Engineer: The target is a putative transcriptional regulator from Pseudomonadota.

Target sequence: MAEYRYTECGLDNVLIVGVSFISDDAGEECIDIPNVHDLHRAIAEGITKKRSSMTGRELRFLRTEMGMTQAELARLVHREPLAISRWERGEVEAIDSNAEALIRLHAIQALEIDNPRIADLSAWCTPAAETPQIIIDGSQEGQYHVAA

Starting minibinder: MKRYEKLIKKLDEKDQKVARELLEEILELIKNSKDYEKTKKDVKILIYSGEASLDENGTVRIPLSSSPLSDEVRKVFDEIDDEIILLIREVRR

Here is the predicted structure of the unmutated complex.
Amino acid sequence: MAEYRYTECGLDNVLIVGVSFISDDAGEECIDIPNVHDLHRAIAEGITKKRSSMTGRELRFLRTEMGMTQAELARLVHREPLAISRWERGEVEAIDSNAEALIRLHAIQALEIDNPRIADLSAWCTPAAETPQIIIDGSQEGQYHVAA
Amino acid sequence: MKRYEKLIKKLDEKDQKVARELLEEILELIKNSKDYEKTKKDVKILIYSGEASLDENGTVRIPLSSSPLSDEVRKVFDEIDDEIILLIREVRR
Repeated sequence: MAEYRYTECGLDNVLIVGVSFISDDAGEECIDIPNVHDLHRAIAEGITKKRSSMTGRELRFLRTEMGMTQAELARLVHREPLAISRWERGEVEAIDSNAEALIRLHAIQALEIDNPRIADLSAWCTPAAETPQIIIDGSQEGQYHVAA
Repeated sequence: MKRYEKLIKKLDEKDQKVARELLEEILELIKNSKDYEKTKKDVKILIYSGEASLDENGTVRIPLSSSPLSDEVRKVFDEIDDEIILLIREVRR
């Protein structure tokens, strides 16, 4: 199966499996990724269910997918907008775990992701030595899901 | 918009040209859009890709020869993304 590192979403840890290669009208090889809406929903699901604290880039991805400003997200978690900015730029060692859990829950509702058990979600908001990759199975045309 | 001009001027000449062209493309895309959800994704893909495109059916096409935008250009657009989000929101009825 062909793999593609999908940096066009703004993340460097997303890998899509099962992508299609095509030739365009000029004969140039391209990768086609149908149904970007479902792809981005699957990526958001991977972030909200990831078993380590989210990165700043992952936080920015969720926020912008939800169409929220940094100021709006700050109000959701009862922080100053500067705190969101610092979290997204990676200027802090870790995002506050309670704020992260609330942000994951909000994204799950806003982006129509399947709800996890809250106890599981809380346990997942813990620091890890390395940021895991988010692997997306795209082998079925236009359907995407997080790979186990 | 004066804030983004100050940020762009800190870039080298190649990146300044890329950033200005990208901003013009983003503003034109927003101005012509009638679909808020598609516009949100179009703008994100445009900011983070070099030559990728999103068609009307929601398919992303990525040339294998494409290069990603430099980190320095991306940082400029990260700094103004609240303003971009607010502009896209005006597409809503």

Analyst: Every structure and outcome here is a model's prediction, not an experimental measurement.

Engineer: Are the binder substitutions K41H and K44R bad news for binding?

Analyst: No, the prediction is good news, and this becomes the parent sequence. Both sit in helix 3. H41 trades lysine's salt bridge with target E65 for hydrogen bonds to target H37 and E65. R44 does what lysine did, touching target C9 and F61, hydrogen bonding to T64 and the F61 backbone, and pairing with E65. Binder E37, K40 and I45 also gain contacts. The helix may fit more snugly, but neither substitution can be credited alone.

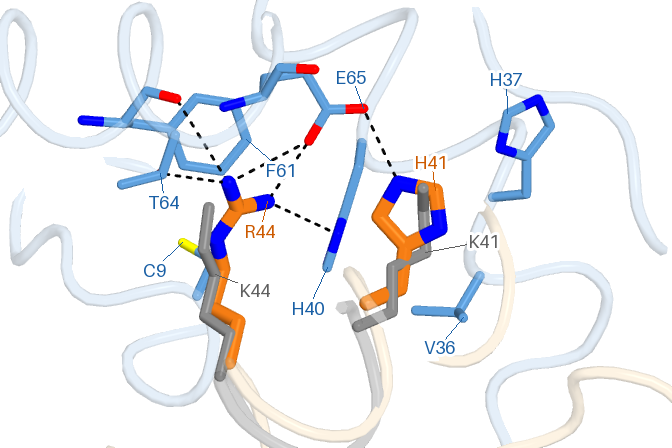
K41H and K44R near target H37, F61 and E65, with old side chains gray, new ones orange and target residues blue. In every panel, a dashed line is a polar contact in that particular model; the text follows the consensus of the predictions, so the two can differ.

Engineer: Determine whether binding rises after D82L and R89Y.

Analyst: No, predicted binding falls sharply, so the parent sequence stays. In helix 4, binder D82 and R89 form salt bridges with target R63 and E72, and hydrogen bonds to the target backbone at Q70 and G67. Neither replacement holds a steady contact, suggesting that this patch needs complementary charges.

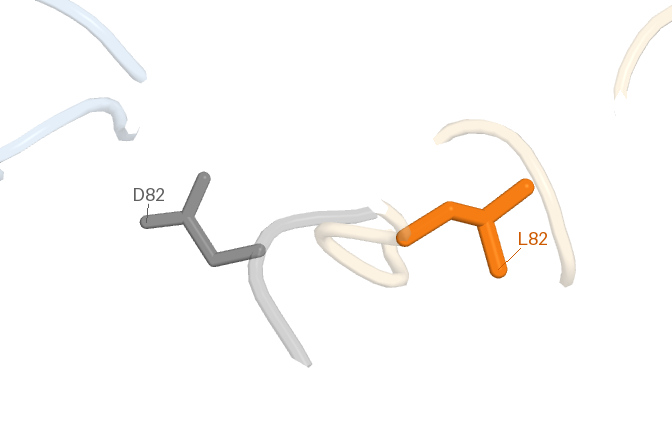
D82L, with the old binder overlaid on the new pose and no target residue near enough to draw.

Engineer: Do D81Q and L86Q strengthen binding?

Analyst: No, modelled binding stays about the same, and neither is kept. Binder Q81 loses aspartate's salt bridges with target R60 and R63, but also removes a negative charge near target E88, which may compensate. Binder Q86 rests against target T69 as leucine did.

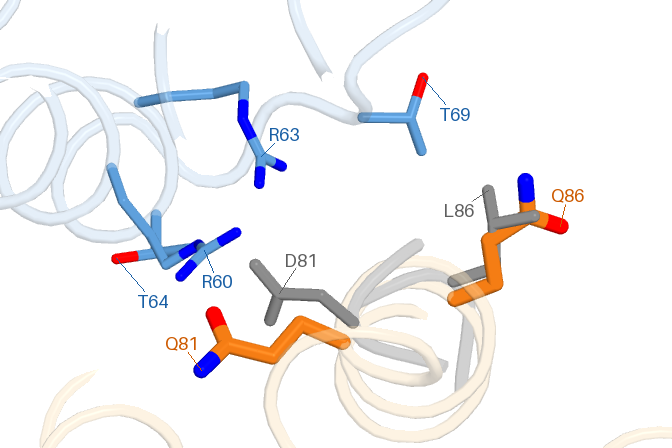
D81Q and L86Q with target R60, R63, T64 and T69.

Engineer: Would R44F and L64P make the binder better?

Analyst: Probably not; it looks unchanged, and the parent sequence stands. Binder F44 touches only target T64, giving up arginine's polar bonds. In a binder loop, L64 lies against target F21, E29 and I31; proline touches E28 and E29 and loses the backbone hydrogen bond to E29. New contacts from binder L54, T59 and I62 may offset these losses.

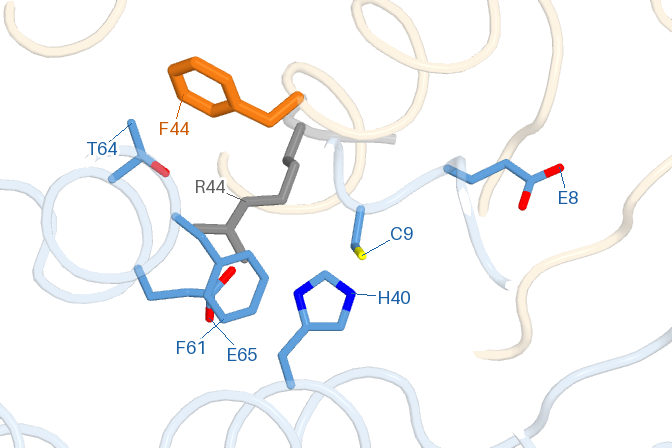
R44F with target C9, F61, T64 and E65.

Engineer: Is the variant with V60G and L64P worse at binding than the parent sequence?

Analyst: No, it is predicted to be equivalent, and is set aside. In strand 2, glycine loses valine's contact with target V36 but keeps the backbone hydrogen bond to target I33. Binder L54 now meets V36, perhaps filling in. Binder P64 only grazes the target.

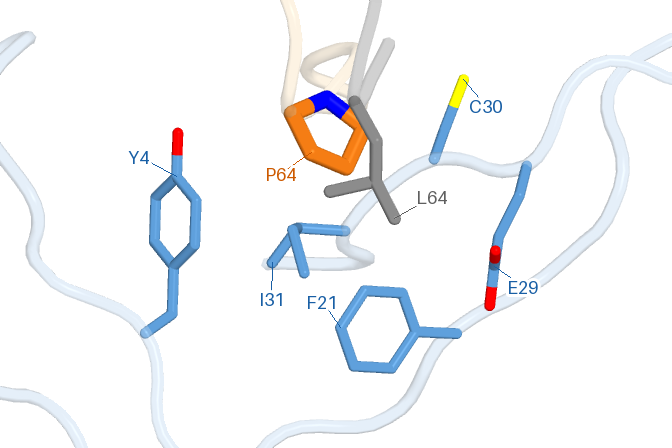
L64P with target F21, E29, C30 and I31.

Engineer: What are R61A and R74P likely to do to binding?

Analyst: Likely nothing, by the prediction, and neither carries forward. Binder R61 lies against target I22 and C30 and pairs with D32, whereas alanine just brushes C30 and I31. That salt bridge therefore seems dispensable. Position 74, in helix 4, has no steady target contact as either arginine or proline.

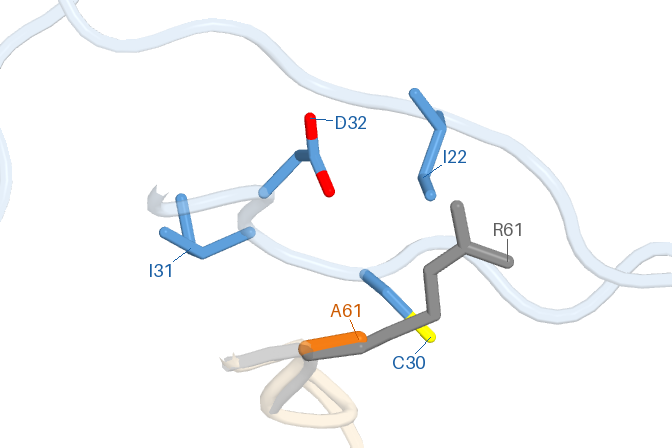
R61A with target I22, C30, I31 and D32.

Engineer: Are T59S and E79M bad news for binding?

Analyst: No, the prediction is neither good nor bad, so the parent sequence remains. Serine lacks threonine's methyl group and loosens strand 2's contact with target P34. In helix 4, E79 hardly reaches target R89 and methionine finds no lasting partner, so there seems little to lose.

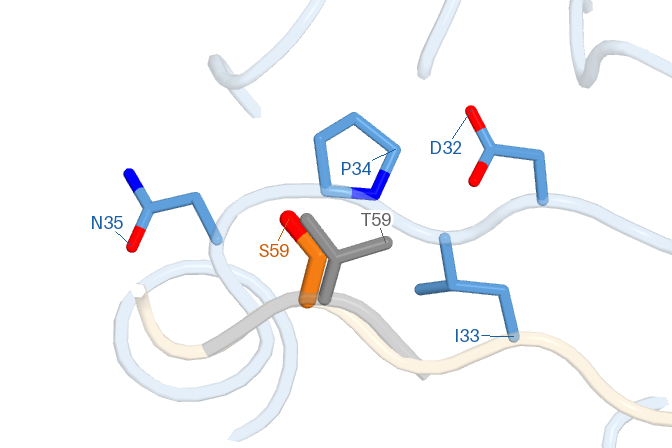
T59S with target D32, I33, P34 and N35.

Engineer: Determine whether binding rises after H41S and R44L.

Analyst: No, computed binding stays flat, and neither is adopted. Binder S41 loses the hydrogen bonds to target H37 and E65. Binder L44 gives up arginine's polar bonds but still sits against target C9 and F61. Leucine suits those nonpolar neighbours, though the contacts don't fully explain why the losses cost so little.

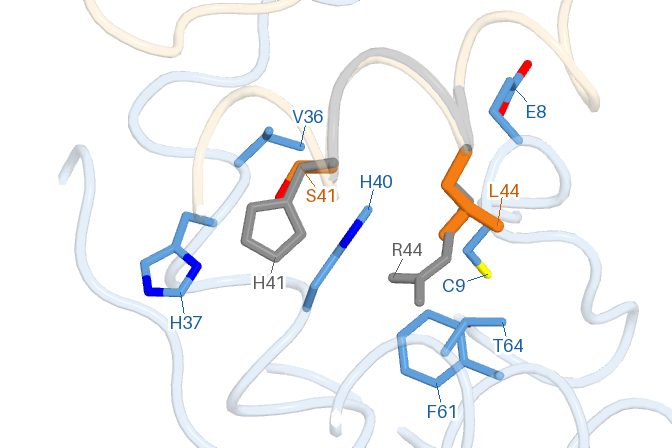
H41S and R44L with target C9, H37, H40 and F61.

Engineer: Do E37Q and R44E strengthen binding?

Analyst: No, binding is expected to weaken, so both are dropped. Binder Q37 removes a negative charge near target E65 and hydrogen bonds to its backbone. Binder E44, however, puts a negative charge beside E65 where there was a salt bridge, and leaves target F61. Repulsion plausibly outweighs its new hydrogen bond to target H40.

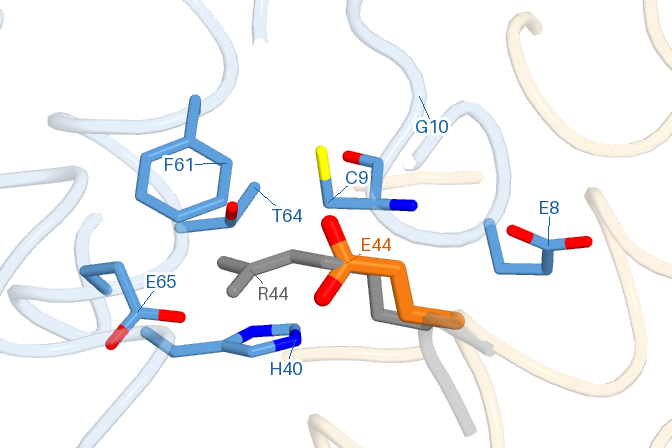
R44E with target C9, H40, F61 and E65.

Engineer: Would K40N and S49K make the binder better?

Analyst: Probably not; it looks worse, and the parent sequence stays. In helix 3, K40 touches target E65 and bonds to its backbone; the shorter asparagine bonds to the target T64 backbone instead. In the following loop, K49 scarcely reaches target E8, which serine rested against. Binder R44 and I85 also lose contacts, so the cost may be spread out.

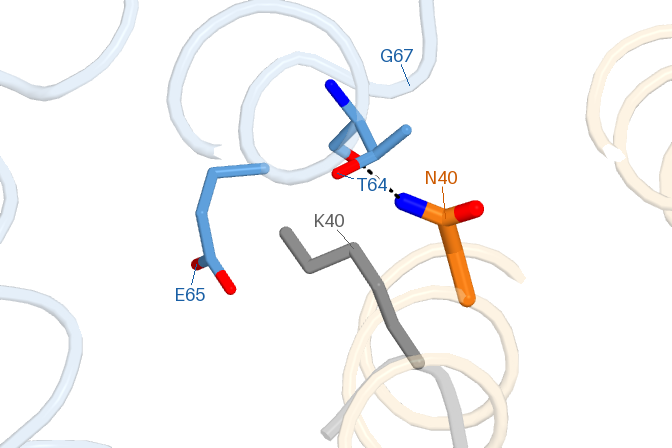
K40N with target T64, E65 and G67.

Engineer: Is the variant with H41R and S65N worse at binding than the parent sequence?

Analyst: Yes, it is predicted to be worse, and is not kept. Binder R41 still hydrogen bonds to target H37 but loses histidine's contacts with H40 and E65. Binder N65 preserves serine's hydrogen bond to target E28. Since serine at binder position 41 was tolerated alongside R44L, arginine's bulk or charge may matter more than the lost bond.

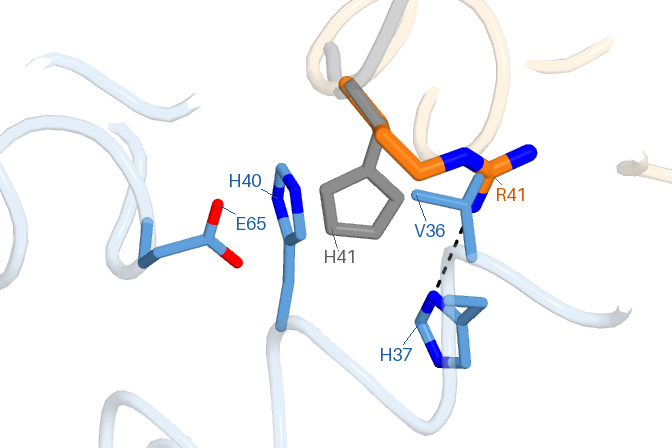
H41R with target V36, H37, H40 and E65.

Engineer: What are S49R and G58F likely to do to binding?

Analyst: Likely diminish it, the model says, so neither is retained. Binder R49 gains a salt bridge with target E8 and a hydrogen bond to Y4. In strand 2, F58 keeps glycine's backbone bonds and adds contact with target N35 and H37. Yet binder H41 loses its bond to target E65, and binder I45 leaves target V36 and H40. The added bulk may unseat helix 3.

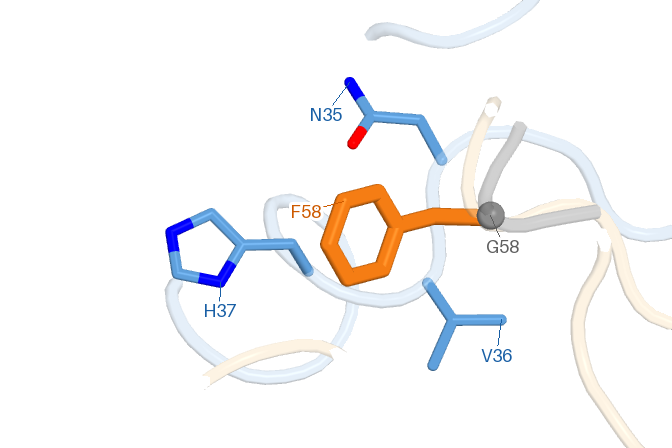
G58F with target N35, V36 and H37.

Engineer: Are R74Q and D78E bad news for binding?

Analyst: No, they are predicted to be good news, and both join the parent sequence. Binder position 74 still has no steady partner, while E78 stays against target R60 without aspartate's salt bridge. The contacts don't explain the gain.

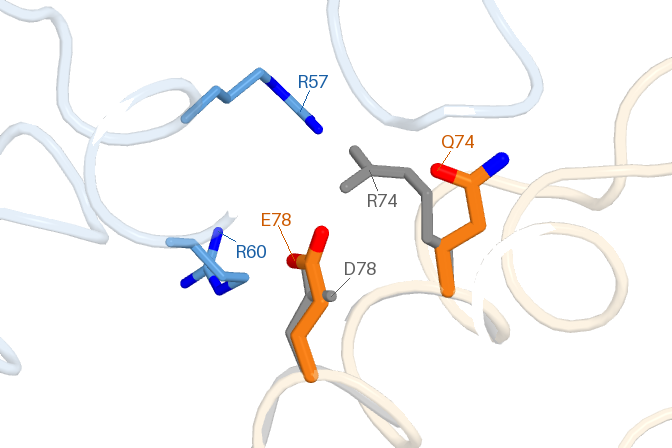
R74Q and D78E with target R57 and R60.

Engineer: Determine whether binding rises after I45S and D82V.

Analyst: No, predicted binding falls far below that of the new parent sequence, which stays. Binder S45 loses isoleucine's contacts with target V36 and H40. Binder V82 still touches target T69 and Q70, but cannot pair with R63 or make aspartate's bond to the Q70 backbone. Either loss could be responsible.

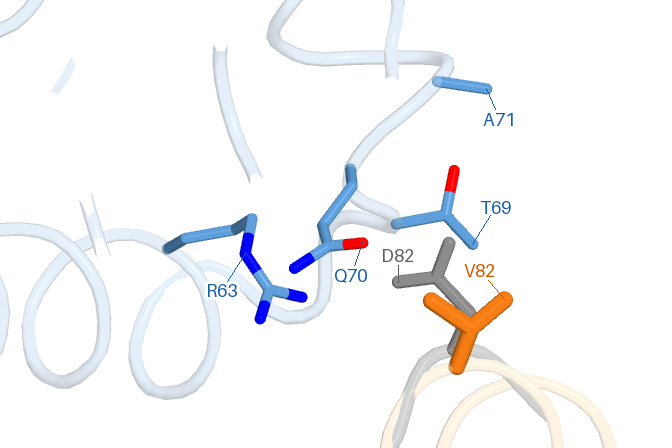
D82V with target R63, T69, Q70 and A71.

Engineer: Do K38N and R44N strengthen binding?

Analyst: No, modelled binding gets much weaker, and both are discarded. Binder N38 gains a contact with target H37, but N44 keeps only the hydrogen bond to target T64, losing C9, H40, F61 and E65. Leucine and phenylalanine were tolerated without the salt bridge, so asparagine may be too small and polar to fill this site.

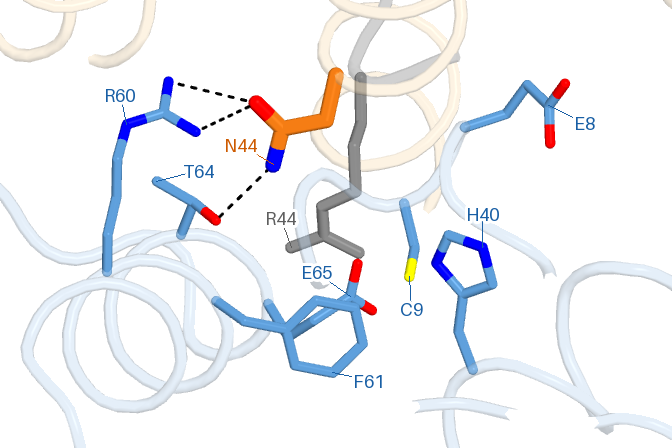
R44N with target C9, H40, F61, T64 and E65.

Engineer: Which design is best overall?

Analyst: The one carrying K41H, K44R, R74Q and D78E, which is predicted to be far better than the start, with a confidently modelled interface.

Final sequence: MKRYEKLIKKLDEKDQKVARELLEEILELIKNSKDYEKTKHDVRILIYSGEASLDENGTVRIPLSSSPLSDEVQKVFEEIDDEIILLIREVRR

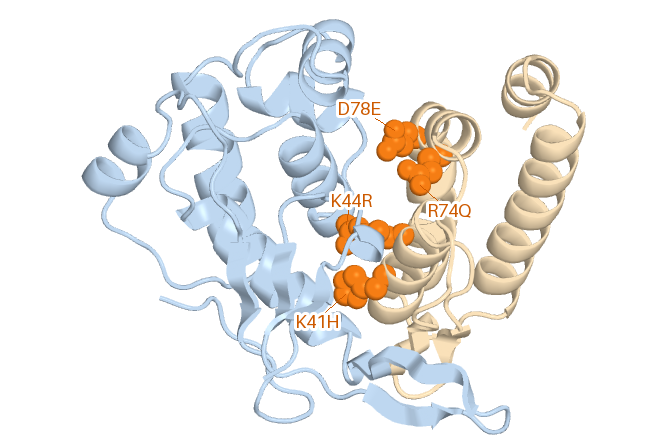
The final complex, with the target pale blue, the binder pale orange and the substituted side chains as orange spheres.

Engineer: What does this target want from a binder?

Analyst: The predictions favor two helices and a strand at the interface, though paired substitutions leave individual roles inferred. In binder helix 3, they favor K40, H41 and R44 around target E65, with nonpolar I45 against target V36 and H40. Aromatic Y48, never varied, covers target E8 to G10. Binder position 44 tolerates large hydrophobic side chains, while variants with glutamate or asparagine there fare worse.

In helix 4, they favor acidic D82 facing target R63 and basic R89 facing target E72, plus Q74 and E78 together. Both variants with a hydrophobic residue at binder position 82 fare far worse.

Binder residues 58 to 64 pair with the target backbone and accept several side-chain changes. The predictions favor keeping binder positions 49 and 58 small, and avoiding asparagine at 40 and arginine at 41.